The target is the LIM zinc-binding domain-containing protein, shown here as what may be a single domain of it: MCEICHSSPCLSRCPNAPEPPSIGRCKFCGEDIQVGEEYFEYDGKKYHEECFADCAVNLLIEIGAELKTAEEEVPDYDPYDD
The binder is an antibody Fv, and its starting heavy-chain and light-chain variable domains are: VH: QVQLQESGAEVMKPGASVKISCKATGYTITDAAMEWVKQRPGHGLEWIGEIDPKYEELYYNEKFKGKATFTADTSSNTAYMQLSSLTSEDSAVYYCARQRRSDSYWGQGTTLTVSS VL: DIELTQSPATLSVTPGDSVSLSCRASQSVDIFLHWYQQKSHESPRLLIKYVDELESGIPSRFSGSGSGTDFTLSINSVETEDFGMYFCQQTLFLPYTFGGGTKLEIK

Computed backbone of the complex, before any changes:
Amino acid sequence: MCEICHSSPCLSRCPNAPEPPSIGRCKFCGEDIQVGEEYFEYDGKKYHEECFADCAVNLLIEIGAELKTAEEEVPDYDPYDD
Amino acid sequence: QVQLQESGAEVMKPGASVKISCKATGYTITDAAMEWVKQRPGHGLEWIGEIDPKYEELYYNEKFKGKATFTADTSSNTAYMQLSSLTSEDSAVYYCARQRRSDSYWGQGTTLTVSS
Amino acid sequence: DIELTQSPATLSVTPGDSVSLSCRASQSVDIFLHWYQQKSHESPRLLIKYVDELESGIPSRFSGSGSGTDFTLSINSVETEDFGMYFCQQTLFLPYTFGGGTKLEIK
């Protein structure tokens, strides 16, 4: 049980709460992109969808950025194969 | 207080390799990407690339692929750039930098001189 | 690679003058344009990010404007500490690139 929030596991706003899962770093703000968040991907770089005004979002789409939802990595293989 | 302390000046012979270090204090290097920049005397700035130690992502300027190699050691909180097969064109000042929208920090620069 | 062309190459002024430095991109970089100052024997210092966002601790006499391919750094009433080199940088297209610089010097 946490000494600060008195819960197990810690409450989400507790300073001892574990960090949420993340899949990459936004190249615009420099913060983590957490599972469930939407992001654009362009030339290997990731950007939070929420970091942009509508006009900048339209430009990213025009240059070929893809809008994605962050997901946890799942193995590509069947563990019973072989 | 964030600081980036680079290794000291190096004088090297052509064909050698050198490893420049960038020790971070005031933050953990997995909390931000680290960039590397070259500045030749009388020339502008060139972006060499970046490493994101948390996500193990590497971006190299194509001009420096095969020349520069980035690594990071989280236990010593230090980023490294190795330059291989040195030539006189590699004589420059090399900076590490941590840049986010909220803040920007640069190392003091490492002067590399390559001479025969 | 995106070419950033800075002009003029050298700008000679008296303290108190107001100046504008130009950076032009070979193709649109939208808002992904930043300005740096570098004084003799120092590391570059970020002045302005994303065209017009003043970095913390930078005097308000510095401002930025532009979009797409044509960008301007303005210094209202130049002070003696402002002399040095100024570089623009784009961070939309890999590899990131810098302009060739403008030297601001005392007349």

Every structure and every verdict on binding below comes from computation, not from an experiment. Residues are numbered sequentially along each chain shown, so the numbers may differ from standard antibody schemes. LIM domains are zinc-binding folds that commonly mediate contacts between proteins.

The heavy chain covers a charged stretch of the target. Its E50 forms a salt bridge with the target's K27, D52 with R25, K54 with E19 and D32, and E57 with K46. Y55 and Y59 add aromatic contacts and hydrogen bonds around S22 to R25 and K27 to K45, while the backbones of T30 and D31 hydrogen-bond to R25. The light chain covers a greasier patch. Its F32 sits against the target's F28, Y47 and F52, Y50 holds F28, and L92, F93, L94 and Y96 line up along Y42, K45 and I63. This starting design is the first baseline.

The first mutant carries the light-chain substitution D30Y, and it comes out behind in the prediction, so the baseline stands. D30 is in CDR-L1, where it rests against the target's L59. The model does not place Y30 reliably, so its contacts cannot be compared with the old ones. The extra aromatic bulk may simply fit poorly beside L59, but the contacts do not settle the matter.

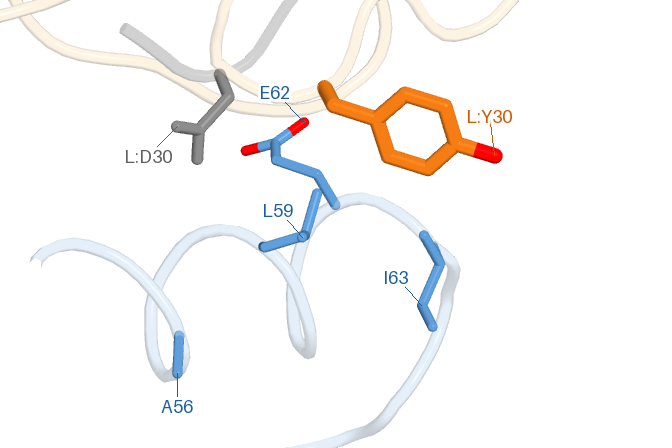
Close-up of light-chain D30Y, with the old side chain gray, the new one orange and the target's A56, L59, E62 and I63 blue. Dashes in these pictures mark polar contacts in a single prediction; the text counts only contacts that most of the models share.

The second mutant combines two light-chain substitutions, D52N + F93Y. Predicted affinity rises, and the pair becomes the new baseline. Residue 52, in CDR-L2, has no lasting contact with the target either before or after. Residue 93, in CDR-L3, lies against the target's Y42; as tyrosine it keeps that contact, adds a hydrogen bond to Y42 and also reaches D43. Nearby, light-chain D30 moves from L59 to C55 and N58, with a hydrogen bond to N58. The tyrosine's added hydroxyl, able to bond while the ring stays in place, probably helps, but the two substitutions are not tested apart.

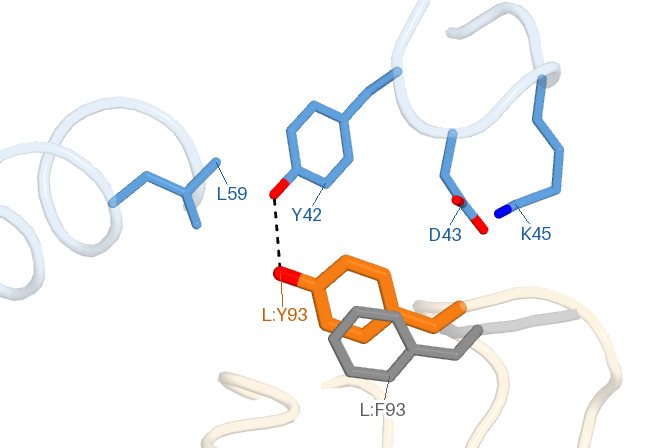
Close-up of light-chain F93Y, with the target's Y42, D43, K45 and L59.

Next comes the heavy-chain substitution T28S. This mutant is expected to be a stronger binder than the baseline, and it takes over that role. Position 28 is in CDR-H1 and does not contact the target as threonine or as serine. The one listed change is distant: light-chain L92 now also touches the target's C55. The contacts therefore do not explain the gain, and it is safer to record it than to build a rule on it.

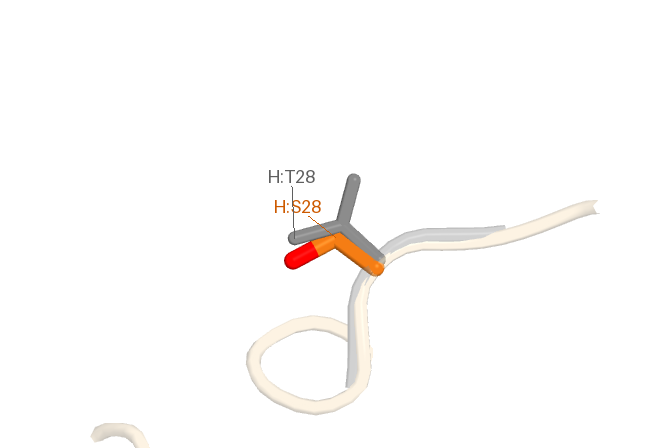
Close-up of heavy-chain T28S, with no target residue close enough to be drawn.

The fourth mutant joins heavy-chain D31N to light-chain F32H, and its predicted affinity falls sharply; the baseline is kept. In that baseline, the backbone of D31 hydrogen-bonds to the target's R25, and F32 lies among F28, Y47, F52 and C55. Neither new residue is placed with confidence. Histidine is more polar than phenylalanine and probably suits this greasy patch less well, but D31N changes at the same time, so the blame cannot be divided.

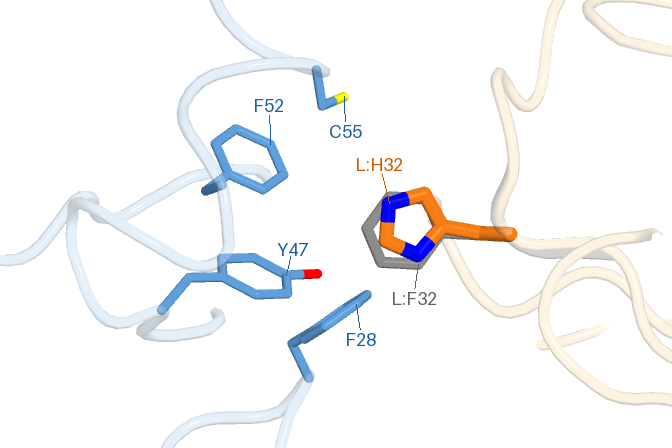
Close-up of light-chain F32H laid onto the earlier design's pose, with the target's F28, Y47, F52 and C55.

The light-chain substitution Y96E follows, and the mutant lands far behind in the prediction, leaving the baseline as it was. Y96, in CDR-L3, lays its ring against the target's K45. A glutamate might be expected to pair with that lysine, yet E96 makes no lasting contact with the target. Light-chain D30 also loses its contacts with N58 and comes near E62, which carries the same charge. The likely reason for the drop is the lost aromatic surface over K45, which a negative charge does not replace here.

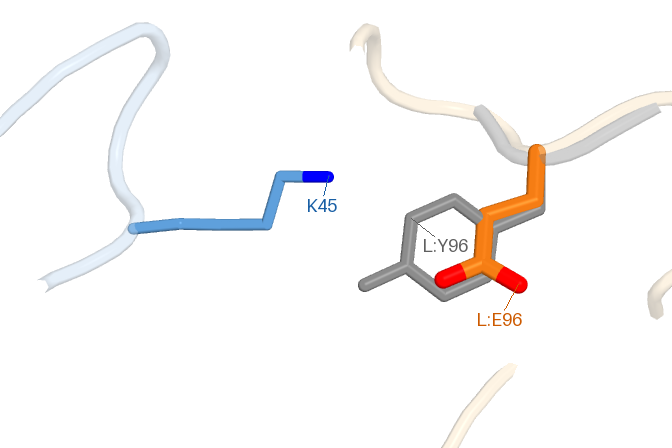
Close-up of light-chain Y96E, with the target's K45.

Two light-chain substitutions, F32I + L94D, make up the sixth mutant, which is expected to be a much weaker binder; the baseline does not change. I32 still touches the target's F28 and C55 but no longer reaches Y47 or F52. At position 94, in CDR-L3, leucine rests on K45 while its backbone hydrogen-bonds to D43. Aspartate gains a salt bridge with K45 but puts its negative charge near that of D43. The smaller side chain at 32 and the like charges at 94 may both contribute, and the mutant cannot say how much each costs.

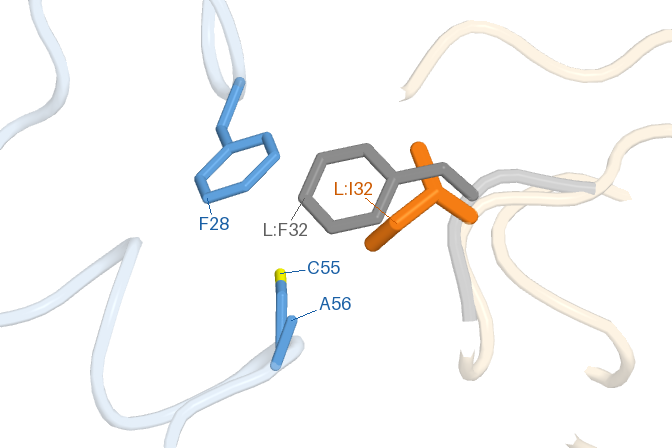
Close-up of light-chain F32I, the old binder laid onto the new pose, with the target's F28, C55 and A56.

The seventh mutant pairs heavy-chain D52Y with light-chain T91E. It falls far behind in the prediction, and the baseline carries on. Heavy-chain D52, in CDR-H2, forms a salt bridge with the target's R25, while light-chain T91 makes only glancing contact with K45 and Y47. The model gives neither replacement a dependable position. Tyrosine has no negative charge to offer R25, which is a plausible part of the loss, though T91E may matter too.

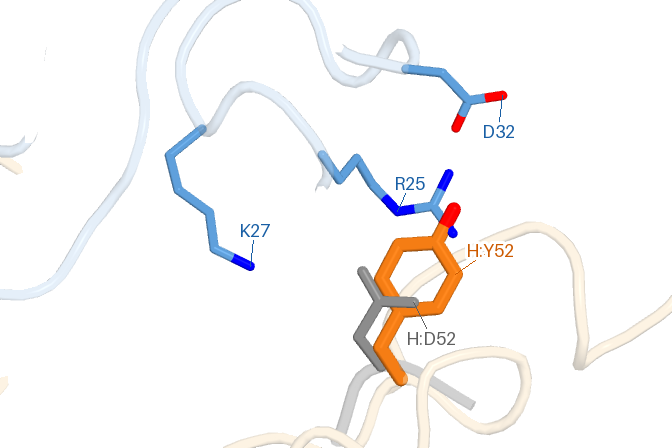
Close-up of heavy-chain D52Y laid onto the earlier design's pose, with the target's R25, K27 and D32.

Light-chain F32Y is a substitution on its own, and it differs from the baseline by a single hydroxyl. Even so, predicted affinity falls by a large margin, and the baseline remains. The whole pose shifts: Y32 still touches the target's F28 but leaves Y47, F52 and C55 for V57 and N58, and it hydrogen-bonds to the backbones of D54 and N58. Light-chain Y50 loses its hydrogen bond to the backbone of F28, and heavy-chain Y59 loses its bond to the backbone of G44. The added polarity probably sits badly in the greasy patch, and the new hydrogen bonds do not make up for it.

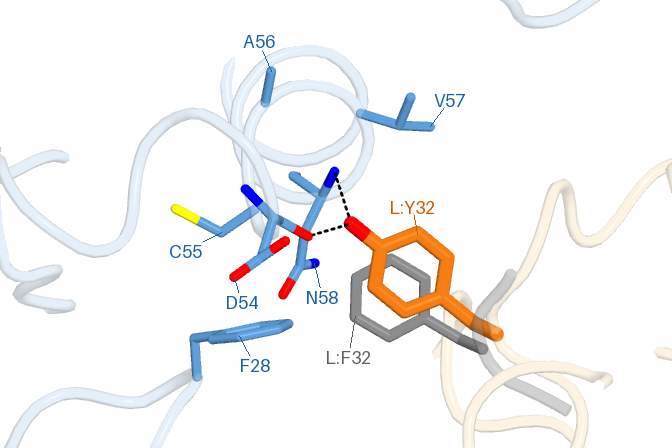
Close-up of light-chain F32Y, the old binder laid onto the new pose, with the target's F28, D54, C55, A56, V57 and N58.

The heavy-chain substitution K54Q gives a mutant that is expected to bind much more weakly, so the baseline holds. K54, in CDR-H2, forms a salt bridge with the target's D32. Q54 is similar in length but has no charge, and it makes only slight contact with S22 and R25. Loss of the positive charge opposite D32 is the likely cause.

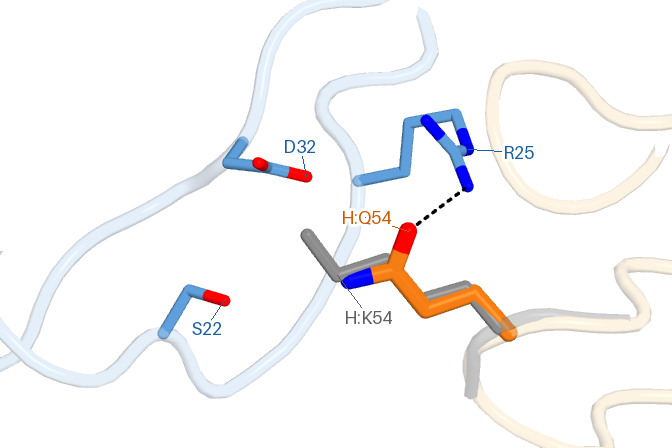
Close-up of heavy-chain K54Q, with the target's S22, R25 and D32.

Light-chain D30W brings a second large aromatic residue to position 30, and this mutant also comes out behind, though not by a large margin; the baseline is unchanged. D30 touches the target's C55 and N58 and hydrogen-bonds to N58. W30 turns instead to Y42, F52 and L59, while light-chain L92 gives up F52 and C55. Heavy-chain R101 even gains a salt bridge with D54. The large ring may be displacing useful neighbors, so more contact at one residue does not bring a better prediction.

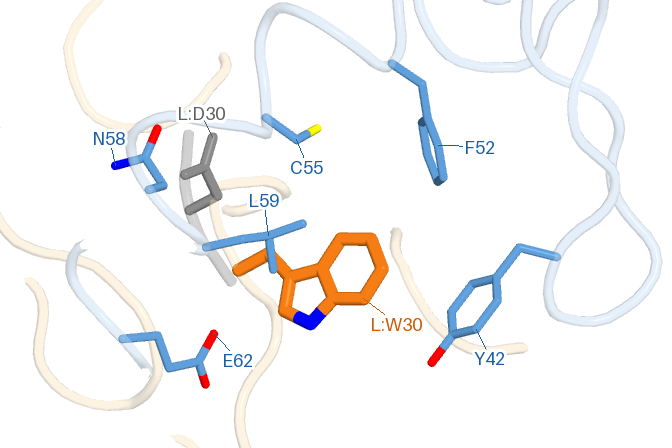
Close-up of light-chain D30W, with the target's Y42, F52, C55, N58, L59 and E62.

The next mutant combines heavy-chain T30I with light-chain Y93N, and its predicted affinity falls; the baseline stays in place. At heavy-chain position 30, the backbone hydrogen bond to the target's R25 survives the change. At light-chain position 93, asparagine keeps the hydrogen bond to Y42 but loses the tyrosine's broader contact with Y42 and D43. The missing ring is the more visible loss, although T30I cannot be cleared.

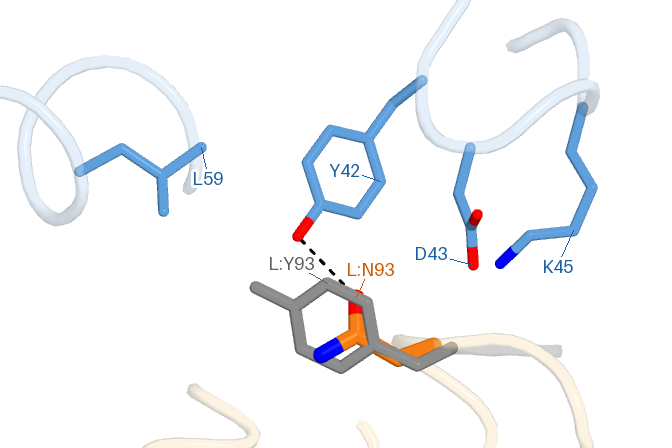
Close-up of light-chain Y93N, with the target's Y42, D43, K45 and L59.

With light-chain Y50Q, the mutant is predicted to be a far weaker binder, and the baseline is retained. Y50, in CDR-L2, lies against the target's F28 and hydrogen-bonds to its backbone. Q50 still touches F28 but loses that bond, and L92 again lets go of F52 and C55. Glutamine can form hydrogen bonds but has no aromatic ring, which probably makes it a poorer partner for F28.

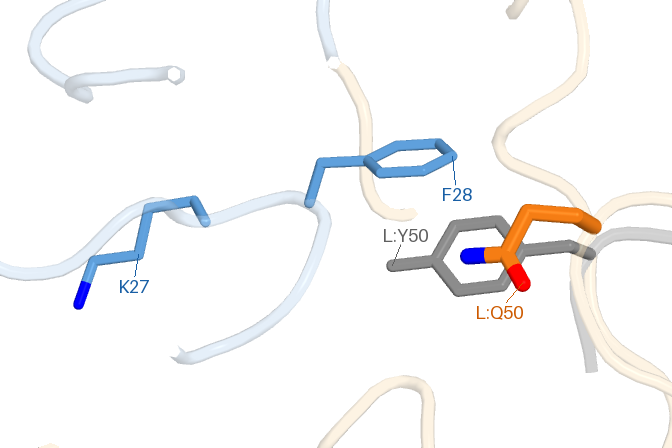
Close-up of light-chain Y50Q, with the target's K27 and F28.

Heavy-chain K54G returns to the lysine that faces the target's D32, this time removing the side chain altogether. The mutant trails the baseline by a wide margin in the prediction and is not carried forward. G54 is not placed reliably, but glycine cannot form the salt bridge, which fits the result for K54Q.

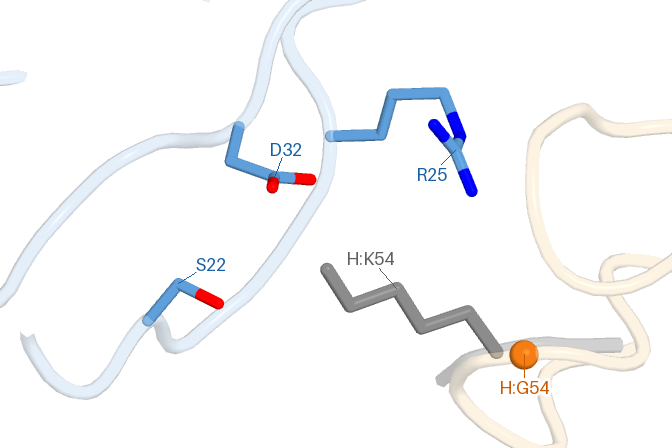
Close-up of heavy-chain K54G laid onto the earlier design's pose, with the target's S22, R25 and D32.

Light-chain L92P is also expected to bind much more weakly, and the baseline stands. L92, in CDR-L3, touches the target's Y42, F52 and C55, and its backbone hydrogen-bonds to K45. The model has no trustworthy placement for P92. Proline is smaller and more rigid than leucine, so it may fail to fill the same space.

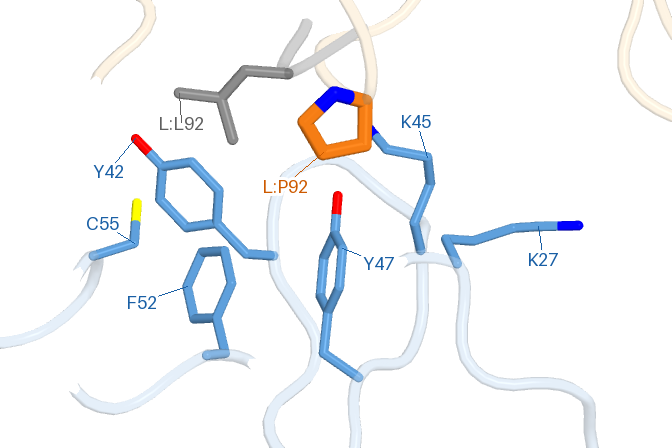
Close-up of light-chain L92P laid onto the earlier design's pose, with the target's K27, Y42, K45, Y47, F52 and C55.

Light-chain Y96K puts a positive charge where Y96E put a negative one. Predicted affinity again falls steeply, and the baseline is kept. K96 has no reliable position. It would bring a like charge toward the target's K45, but since glutamate fares badly too, the shared loss of the aromatic ring is the simpler inference.

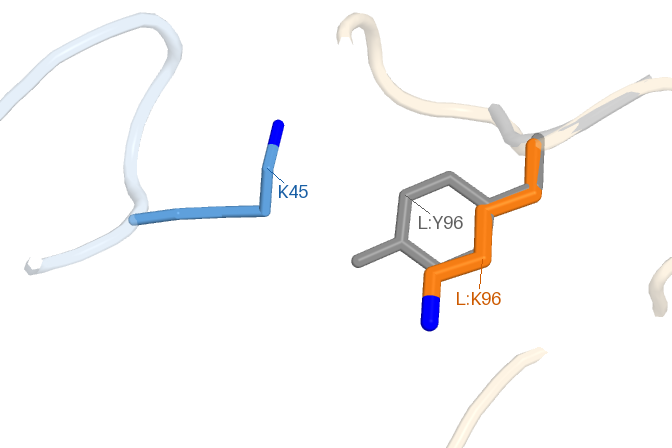
Close-up of light-chain Y96K laid onto the earlier design's pose, with the target's K45.

Heavy-chain E50Q swaps an acid for its neutral counterpart, and the mutant comes out far behind in the prediction, so the baseline is not replaced. E50, in CDR-H2, forms a salt bridge with the target's K27; Q50 keeps only a hydrogen bond. Heavy-chain D52 and E57 both form salt bridges with K27 in the new model, yet the prediction does not recover. A charged partner at position 50 itself seems to matter.

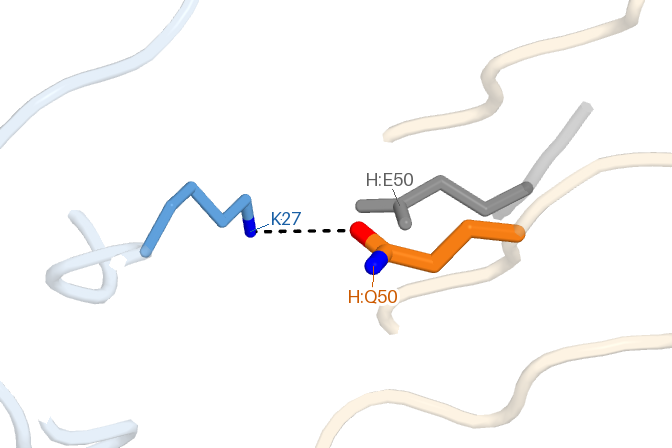
Close-up of heavy-chain E50Q, with the target's K27.

The best design overall is therefore the mutant reached with T28S, which carries heavy-chain T28S and light-chain D52N + F93Y. It is predicted to bind far more strongly than the starting design, though confidence in its modelled interface is only moderate. Its sequence is: VH: QVQLQESGAEVMKPGASVKISCKATGYSITDAAMEWVKQRPGHGLEWIGEIDPKYEELYYNEKFKGKATFTADTSSNTAYMQLSSLTSEDSAVYYCARQRRSDSYWGQGTTLTVSS VL: DIELTQSPATLSVTPGDSVSLSCRASQSVDIFLHWYQQKSHESPRLLIKYVNELESGIPSRFSGSGSGTDFTLSINSVETEDFGMYFCQQTLYLPYTFGGGTKLEIK

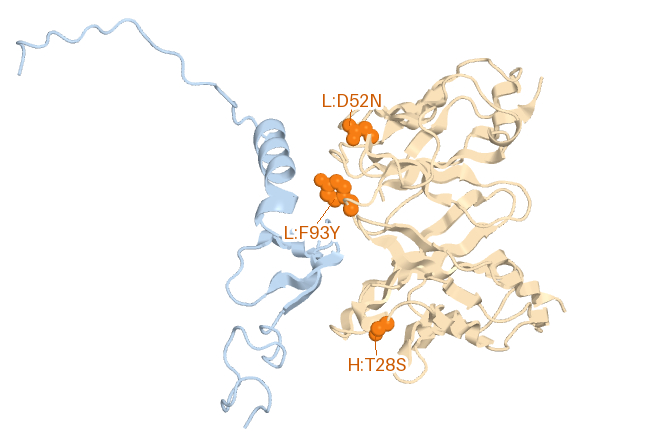
The whole final complex, with the target pale blue, the binder pale orange and the side chains that differ from the start shown as orange spheres.

For this target, the predictions favor a heavy chain that matches charge with charge. Position 54 needs a positive side chain facing the target's D32, since neither glutamine nor glycine will do, and position 50 needs a full negative charge for K27. An acid at position 52 suits R25, though its replacement was tested only alongside another substitution.

The light chain needs shape and greasiness. Position 32 favors phenylalanine against F28, Y47, F52 and C55: tyrosine fails there alone, while histidine and isoleucine fail in company. Positions 50 and 96 favor tyrosine, against F28 and K45 respectively, and position 92 favors leucine over proline. Tyrosine at 93 looks useful beside Y42 and D43, but every test of it came with a second substitution. Large aromatics at position 30 are best avoided, as is swapping the ring at 96 for a charge of either sign. The gain from T28S remains without an explanation in the contacts.